# Designing a nanobody against an IS200-like transposase protein

The target was a transposase IS200-like domain-containing protein from Lentisphaerota, or possibly one domain of it.

Target sequence: MYNYRKMTQEQKKDVVRTRKINRLPLHQPFHHMDGITKTYLITSANYEHNHIMANESRRNEFQEKIFSLCKKTSTEIHCWCILSNHYHLLIKTELQQFSNSLSKLHWGTSFQWNKEDSTPGRKVWHSFSDRVIRNESHFWATVNYINSNPVKHGYVKKADQWSCSSIHDYLVNFGREKLIEIWNNHPLDDYGKGWDW

Starting nanobody: QLQLVESGGGLVQPGGSLRLSCAASGFTFSDYNMAWVRQPHGKGLEYIATINYEGNNKWYSDSVKGRFTISRDNAKNTLYLQMNSLKPEDTAMYYCARLIGGKGIGTYGYKGQGTQVTVSS

Backbone model:
Amino acid sequence: MYNYRKMTQEQKKDVVRTRKINRLPLHQPFHHMDGITKTYLITSANYEHNHIMANESRRNEFQEKIFSLCKKTSTEIHCWCILSNHYHLLIKTELQQFSNSLSKLHWGTSFQWNKEDSTPGRKVWHSFSDRVIRNESHFWATVNYINSNPVKHGYVKKADQWSCSSIHDYLVNFGREKLIEIWNNHPLDDYGKGWDW
Amino acid sequence: QLQLVESGGGLVQPGGSLRLSCAASGFTFSDYNMAWVRQPHGKGLEYIATINYEGNNKWYSDSVKGRFTISRDNAKNTLYLQMNSLKPEDTAMYYCARLIGGKGIGTYGYKGQGTQVTVSS
């Protein structure tokens, strides 16, 4: 019988860290923030998966804030997708600086969106998670996961129909044939299963 | 320092044509994939055409395929959009966008200030 004990070494070595996204550091111990630059998958969701970003203009504004944050923190952004109630980023960064700036961005959007929606005191964001990317195959599986996420969640039938996505860059950088090859060589299987639910 | 300046918008009748231009400065234009995106009033952004840094790979959304043509002149640091058979539904603010990829993998996206296209009888 084949079971999860025969999962790839990549899957077994995946270390998930969850960050507090409020502005106060808590009594929680540091979780593997060592000050060096690594590649991470960042995932964040609206509180209780409410669709607080259902409005397209709000998603587009948030996309611009993420790009500005990446510029400010000298963060390389490799892949991204913003959905109606969560987002994914594949980035290369120093995590402590990035997470501090992301917490400030989350606070700012909470203030702004609660004002816009007339919902004072609403909690807007869950804590975000970070996952270190361990190798090239893990990197490409993550790209496939992020770029296919709008189709996975049923927002669109084709990934290129979703505007808040890096798919448009990948389409012209690699072409459709090469992207199909990358998809076939780095299948998702159960990647992301149980995340963002 | 980084700038994308769109021009060529205006008022046209249905069935008409326009050619948009985007002058790029403050970065090595020939290293980046580029796009045209549009935003109808009160709606979200729509990617309508993209082109790779060499200019030999292009993508078009179904809404414009066959009517619009993206091109670039790397010697002049300029991106173009030829828009034919314009429809009232094409009315939008049109933006030139630098994408995150090309030779400069992992850089930031950037969008210009836009040029208005209005298709109305």

Every structure and outcome here reflects a computer model's prediction of the interface, and none was measured in a laboratory.

## CDR3 and the target's strand

The first mutant carried G106F in the nanobody's third binding loop, CDR3 (numbering is sequential along each chain). Gly106 had made a backbone-to-backbone hydrogen bond with Ile77, on a strand of the target. The substitution was predicted to improve binding, and the mutant became the incumbent, the best design so far and the parent of the next mutant. Phe106 gave up the hydrogen bond and rested against target His78, so the added packing probably outweighed the loss.

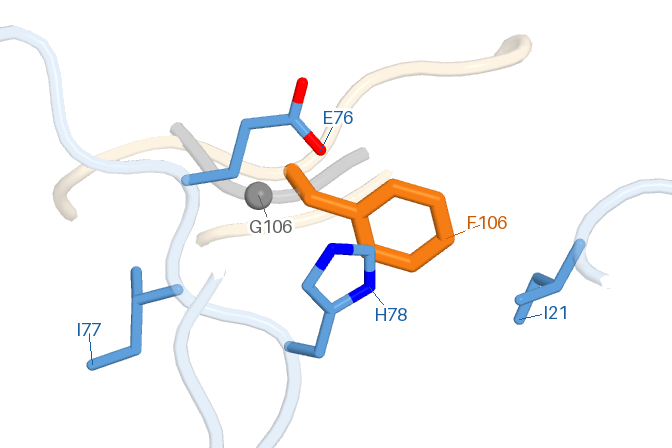
G106F near target Ile77 and His78, with the old binder laid onto the new pose, the old residue in gray, the new one in orange and target residues in blue. In every panel, a dashed line is a polar contact in that particular model; the description keeps to bonds found in a majority of the models.

Next door, I105L changed a residue that had no steady contact with the target. Computed binding went down, and the incumbent was kept. Leu105 found no lasting partner either, while binder Gly44 gained a backbone hydrogen bond to target Glu56. These contacts did not explain the decline.

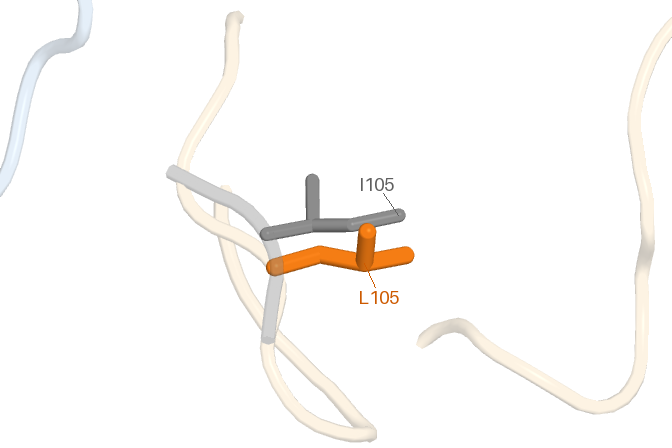
I105L, with no target residue near enough to be drawn.

I105L was then paired with I100A. Binder Ile105 had no steady partner, whereas Ile100 had lain against target Phe67, Ile77, His78, Trp80 and Asp169, with a backbone hydrogen bond to Asp169. By the model, this mutant was far more likely to bind, and both substitutions joined G106F in the incumbent.

Ala100 kept the hydrogen bond and the packing against Phe67 and Trp80, and Leu105 reached target Glu76. The pose shifted: binder Leu45 moved from target Asn60 and Ser163 to Glu56, binder Leu99 met target His168, and binder Trp59 lost its hydrogen bond to target Asp160. Because I105L alone had been unfavorable, the gain pointed to I100A, at least alongside Leu105. The smaller side chain plausibly made room for binder Phe106, which now lay against target Ile77, Trp80, Asp169 and Tyr170.

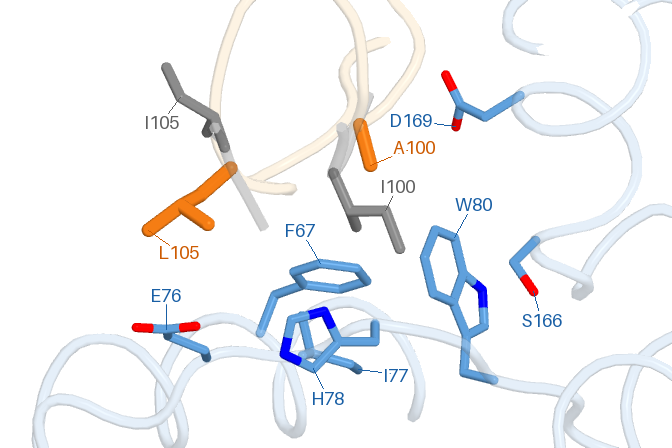
I100A and I105L with target Phe67, Glu76, Ile77, His78, Trp80 and Asp169.

## CDR3 and the surface around target Asp169

G102L and F106H were tried together. Binder Gly102 had only grazed target Asp169 and Asn173, while Phe106 had occupied the patch formed by Ile77, Trp80, Asp169 and Tyr170. The predicted effect was strongly negative. In a shifted pose, Leu102 met target Tyr170, Asn173 and Phe174, but His106 merely brushed Phe67. Binder Asn57 lost its hydrogen bond to target Val172, and binder Tyr108 left target Glu64. The leucine may have displaced the loop, or the more polar histidine may have suited the patch poorly.

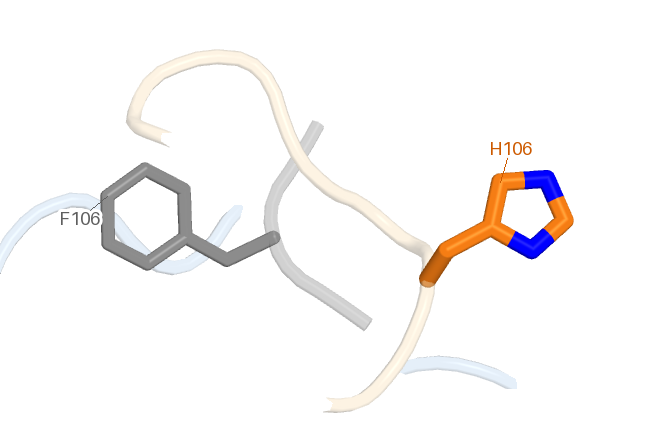
F106H, with the old binder laid onto the new pose and no target residue close enough to draw.

L99V shortened a CDR3 side chain that had rested on His168 and Asp169, in a target helix. Computed binding fell sharply, and the model could not place the nanobody with confidence. Valine branches closer to the backbone than leucine, so it may have fallen short of the helix or altered the base of the loop.

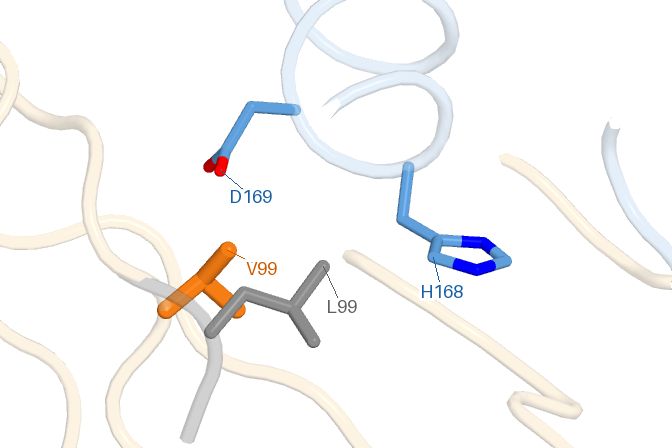
L99V beside target His168 and Asp169.

Another mutant combined F106P with G109R, replacing the ring on the target's Trp80 patch and a CDR3 glycine with no steady contact. The pair was predicted to weaken binding greatly. Arg109 packed against Trp80, formed a salt bridge with target Asp169 and hydrogen-bonded to the backbone of target Ser163 and Ser165. However, Pro106 hardly reached Ile77, and as the pose moved, binder Asn33 lost its bond to Asp169 while binder Asn52 and Asn57 stopped packing against target Val172. The new polar contacts apparently could not repay the loss of the established ones.

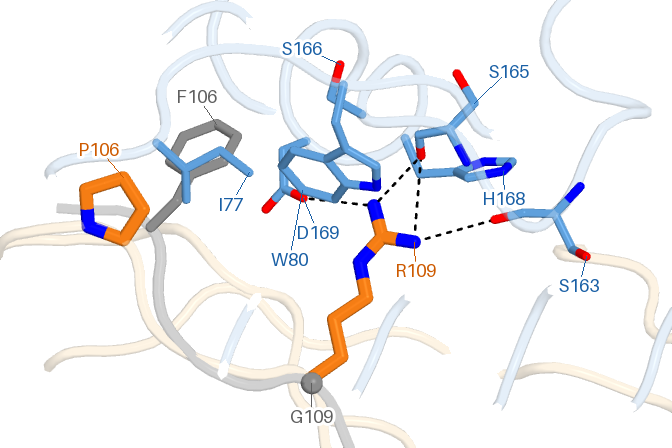
F106P and G109R with target Ile77, Trp80, Ser163, Ser165 and Asp169.

K58E, at the end of CDR2, came with F106L. Binder Lys58 had only skimmed target Val172, and Phe106 had spanned the target from Ile77 and Trp80 to Asp169 and Tyr170. This mutant was much less likely to bind, by the model. Glu58 still skimmed Val172, but Leu106 held no steady contact, and binder Asn57 lost its packing against Val172. Hydrophobicity alone seemed insufficient at position 106, although the charge reversal at 58 could also have contributed.

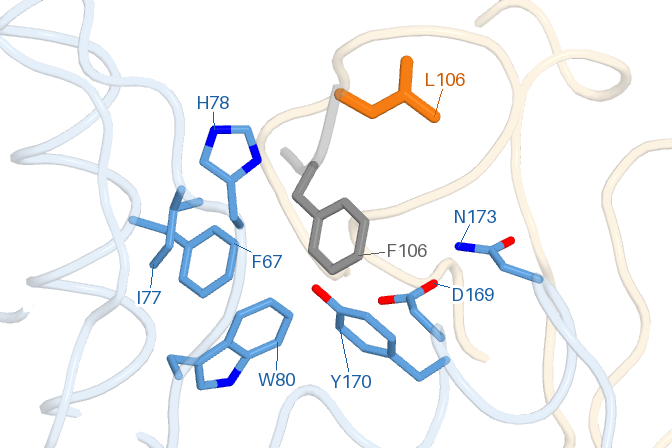
F106L with target Ile77, His78, Trp80, Asp169 and Tyr170.

F106N, on its own, put a small amide in place of the ring that had covered that same patch. It was predicted to impair binding severely. Asn106 hydrogen-bonded to target His78 and the backbone of Ile77, but the pose shifted, breaking binder Asn57's bond to target Val172 and binder Tyr108's contact with target Glu64. Broad packing was probably worth more here than hydrogen bonds, which must first compensate for bonds to water.

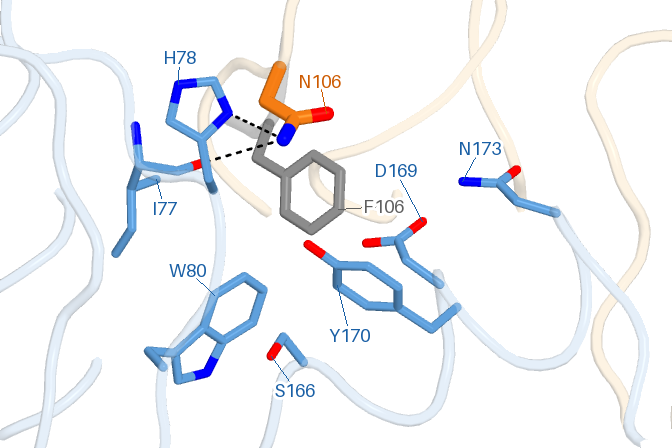
F106N with target Ile77, His78, Trp80, Asp169 and Tyr170.

## The binding loops at target Val172 and Phe67

N33D in CDR1 was combined with A100L. Binder Asn33 had hydrogen-bonded to target Asp169 and Asn173 and touched Val172. Ala100 had sat against target Phe67 and Trp80, its backbone bonded to Asp169. Computed binding dropped steeply, and no reliable pose emerged. Asp33 would have brought a negative charge beside Asp169, and Leu100 could have crowded the aromatic rings, so either might have been responsible.

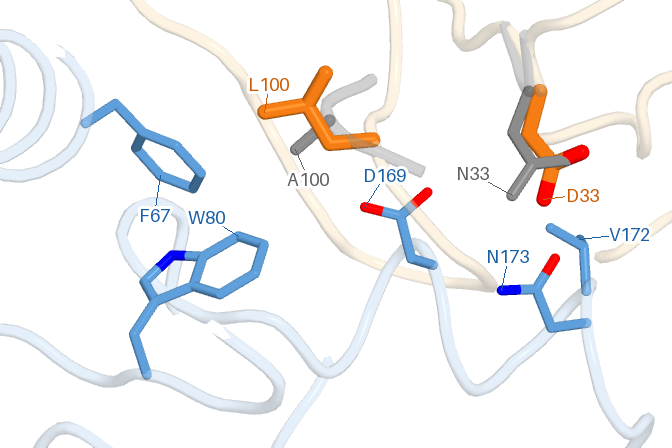
A100L and N33D laid onto the earlier design's pose, with target Phe67, Trp80, Asp169, Val172 and Asn173.

A100L was also tried with Y108L, changing the alanine against target Phe67 and Trp80 and a CDR3 tyrosine that had leaned on Glu64, in a target helix. The predicted effect was large and negative, and the nanobody's placement was again uncertain. Crowding by Leu100 would fit both mutants, but that substitution was never tested alone.

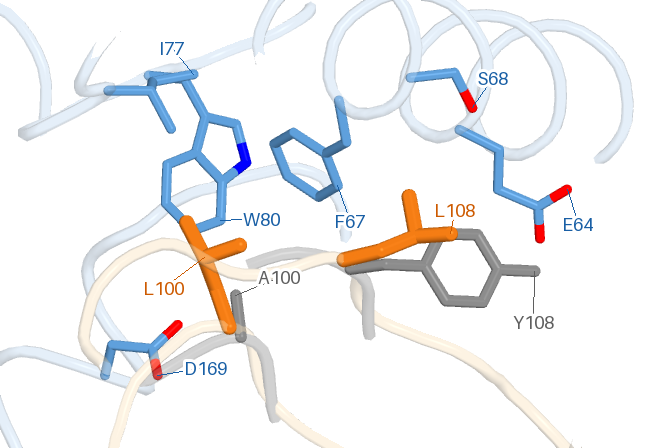
A100L and Y108L with target Glu64, Phe67, Trp80 and Asp169.

N33L and N57R replaced two asparagines that had touched target Val172. Asn33 had also bonded to target Asp169 and Asn173, and Asn57, in CDR2, to the backbone of Val172. By the model, binding became far less likely, with no dependable pose to inspect. A leucine side chain cannot form hydrogen bonds and arginine is much longer than asparagine, so either could have disrupted this polar network.

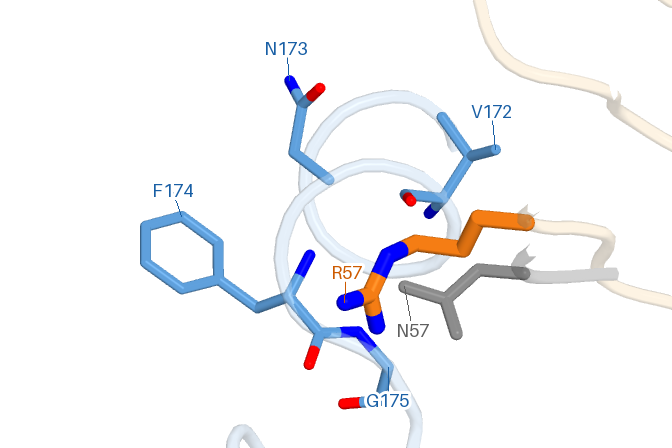
N57R near target Val172, Asn173, Phe174 and Gly175.

## CDR3 along target Ile77, Phe67 and Glu64

E54N in CDR2 accompanied T107G in CDR3. Binder Glu54 had lacked a steady partner, and Thr107 had only brushed target Phe67. Together they were predicted to weaken binding markedly. Asn54 remained unengaged and Gly107 grazed target Ile77, but the pose changed. Binder Phe106 left target Trp80 and Asp169 and met Glu76, which binder Leu105 no longer touched, and binder Tyr108 reached target Lys71. A flexible glycine may have loosened the loop that positioned Phe106, although a role for E54N could not be excluded.

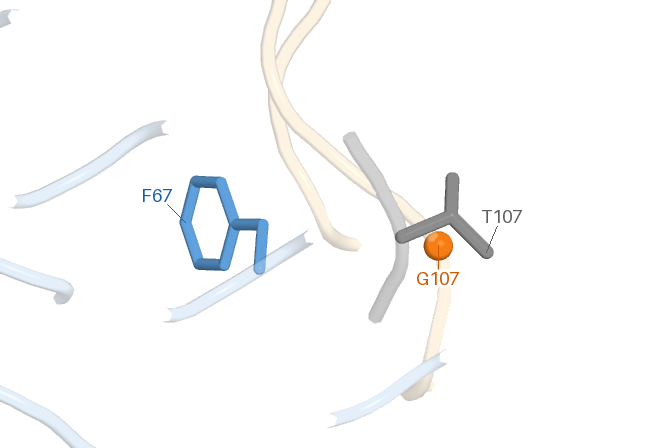
T107G beside target Phe67.

F106G restored the starting glycine, removing the ring that had touched target Ile77, Trp80, Asp169 and Tyr170. Computed binding went down by a wide margin. Gly106 made only glancing contact with target Phe67, and in the shifted pose binder Tyr108 traded target Glu64 for Gln63 and Trp80. This single substitution supported the idea that the phenyl ring anchored the loop.

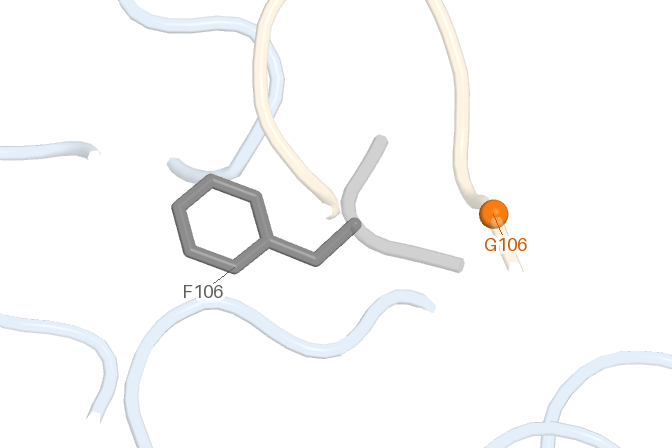
F106G, with the old binder laid onto the new pose and no target residue within drawing range.

L105P and Y108K altered the residues that had rested on target Glu76 and Glu64, respectively. The pair was predicted to strengthen binding, and both were carried into the incumbent alongside Ala100 and Phe106. Pro105 had no steady target contact, while Lys108 lay against Glu64 and Phe67. Proline may have stiffened the loop, and lysine offered a hydrocarbon stem for packing and a positive charge near an acidic residue. Their contributions could not be separated.

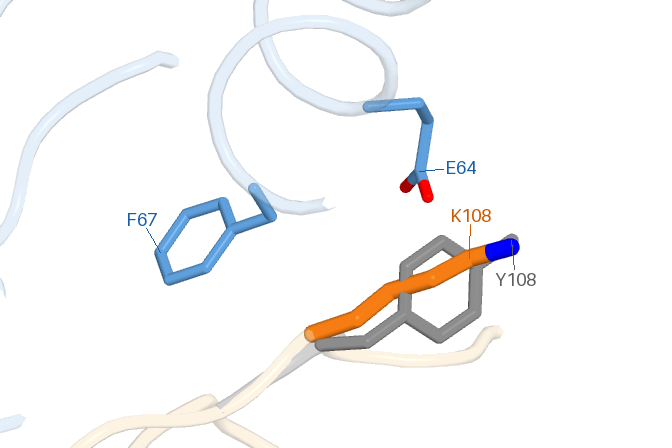
Y108K with target Glu64 and Phe67.

From this incumbent came a mutant with A100I and K108F. Binder Ala100 had touched target Phe67 and Trp80, with a backbone bond to Asp169, and Lys108 had touched Glu64 and Phe67. The combination was predicted to impair binding greatly. Ile100 added packing against target Ile77, His78 and Asp169, and Phe108 lay on Phe67 and Lys71, away from Glu64.

Elsewhere, binder Leu45 returned from target Glu56 to Asn60, binder Trp59 regained its bond to target Asp160, and binder Leu99 left target His168. This reversed the rearrangement seen with I100A and suggested that bulk at position 100 imposed a poorer fit despite touching more of the target. K108F may have added to the cost.

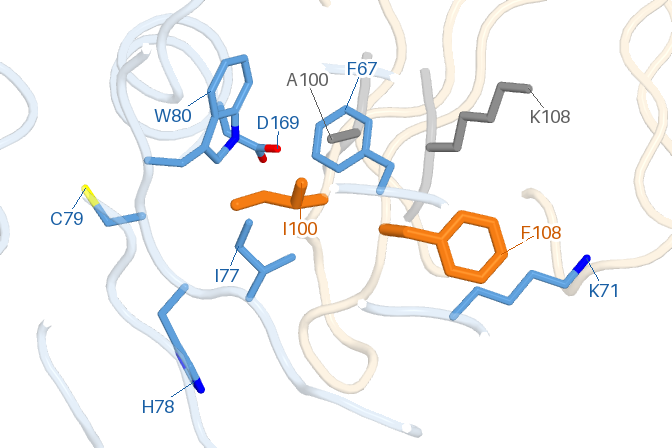
A100I and K108F with target Phe67, Lys71, Ile77, His78, Trp80 and Asp169.

K108R exchanged the lysine on target Glu64 and Phe67 for another positively charged residue. Computed binding was essentially unchanged, so the incumbent kept its lysine. Arg108 formed a salt bridge with Glu64 and still touched Phe67. The two long, basic side chains appeared to serve about equally well, with no evident bonus from the salt bridge.

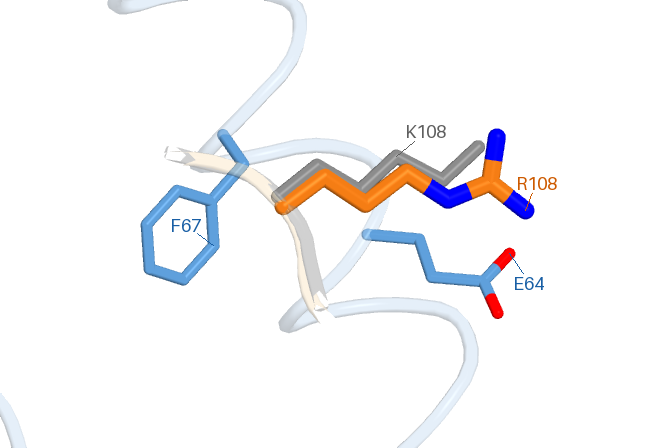
K108R with target Glu64 and Phe67.

## CDR1 at target Asp169 and Asn173

N33I was paired with G104R. Binder Asn33 had hydrogen-bonded to target Asp169 and Asn173 and rested on Val172, while Gly104 in CDR3 had no lasting contact. The predicted effect was heavily negative, and the model settled on no trustworthy pose. Loss of the asparagine's hydrogen bonds was a plausible cause, but the loop may also have needed glycine's flexibility at position 104.

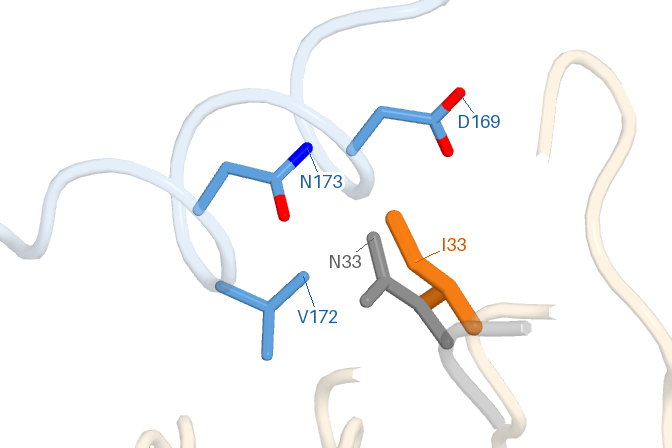
N33I near target Asp169, Val172 and Asn173.

## The interface as a whole

The best design carried I100A, I105P, G106F and Y108K relative to the start. It was predicted to bind far better than the starting nanobody, and its interface was modelled with confidence.

Final nanobody: QLQLVESGGGLVQPGGSLRLSCAASGFTFSDYNMAWVRQPHGKGLEYIATINYEGNNKWYSDSVKGRFTISRDNAKNTLYLQMNSLKPEDTAMYYCARLAGGKGPFTKGYKGQGTQVTVSS

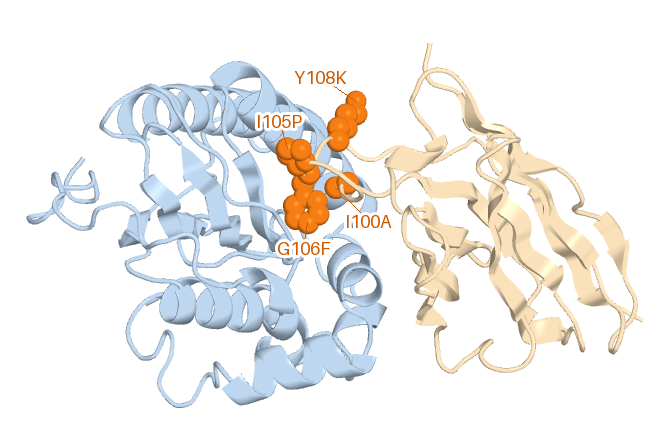
The final complex, with the target in pale blue, the binder in pale orange and the side chains that differ from the start as orange spheres.

The predictions favored a small side chain at binder position 100 together with a phenyl ring at 106. Ala100 fitted against target Phe67 and Trp80, while Phe106 covered Ile77, His78, Trp80, Asp169 and Tyr170. Leucine was preferred to valine at binder position 99, against target His168 and Asp169, and the backbones of Ala100 and Gly101 bonded to that same aspartate. Lysine or arginine suited position 108, beside target Glu64 and Phe67, and proline was accommodated at 105 without a steady contact.

Around target Val172, the favored designs kept binder Asn33, Thr50, Asn52 and Asn57, with Asn33 and Asn57 supplying hydrogen bonds, although neither was ever changed alone. The nanobody's framework supplied further contacts that no substitution tested: Leu45 with target Glu56, Tyr47 with target Ser163 and His168, Trp59 with target Asp160 and Leu171, and Asp62 in a salt bridge with target Lys158.

The predictions argued most directly against replacing Phe106, shortening Leu99 or adding bulk at position 100. Paired substitutions also cautioned against removing the amides at 33 and 57 or placing glycine at 107. Overall, they favored keeping the phenyl ring seated and the contacts around target Asp169 and Val172 intact over gaining new contacts at their expense.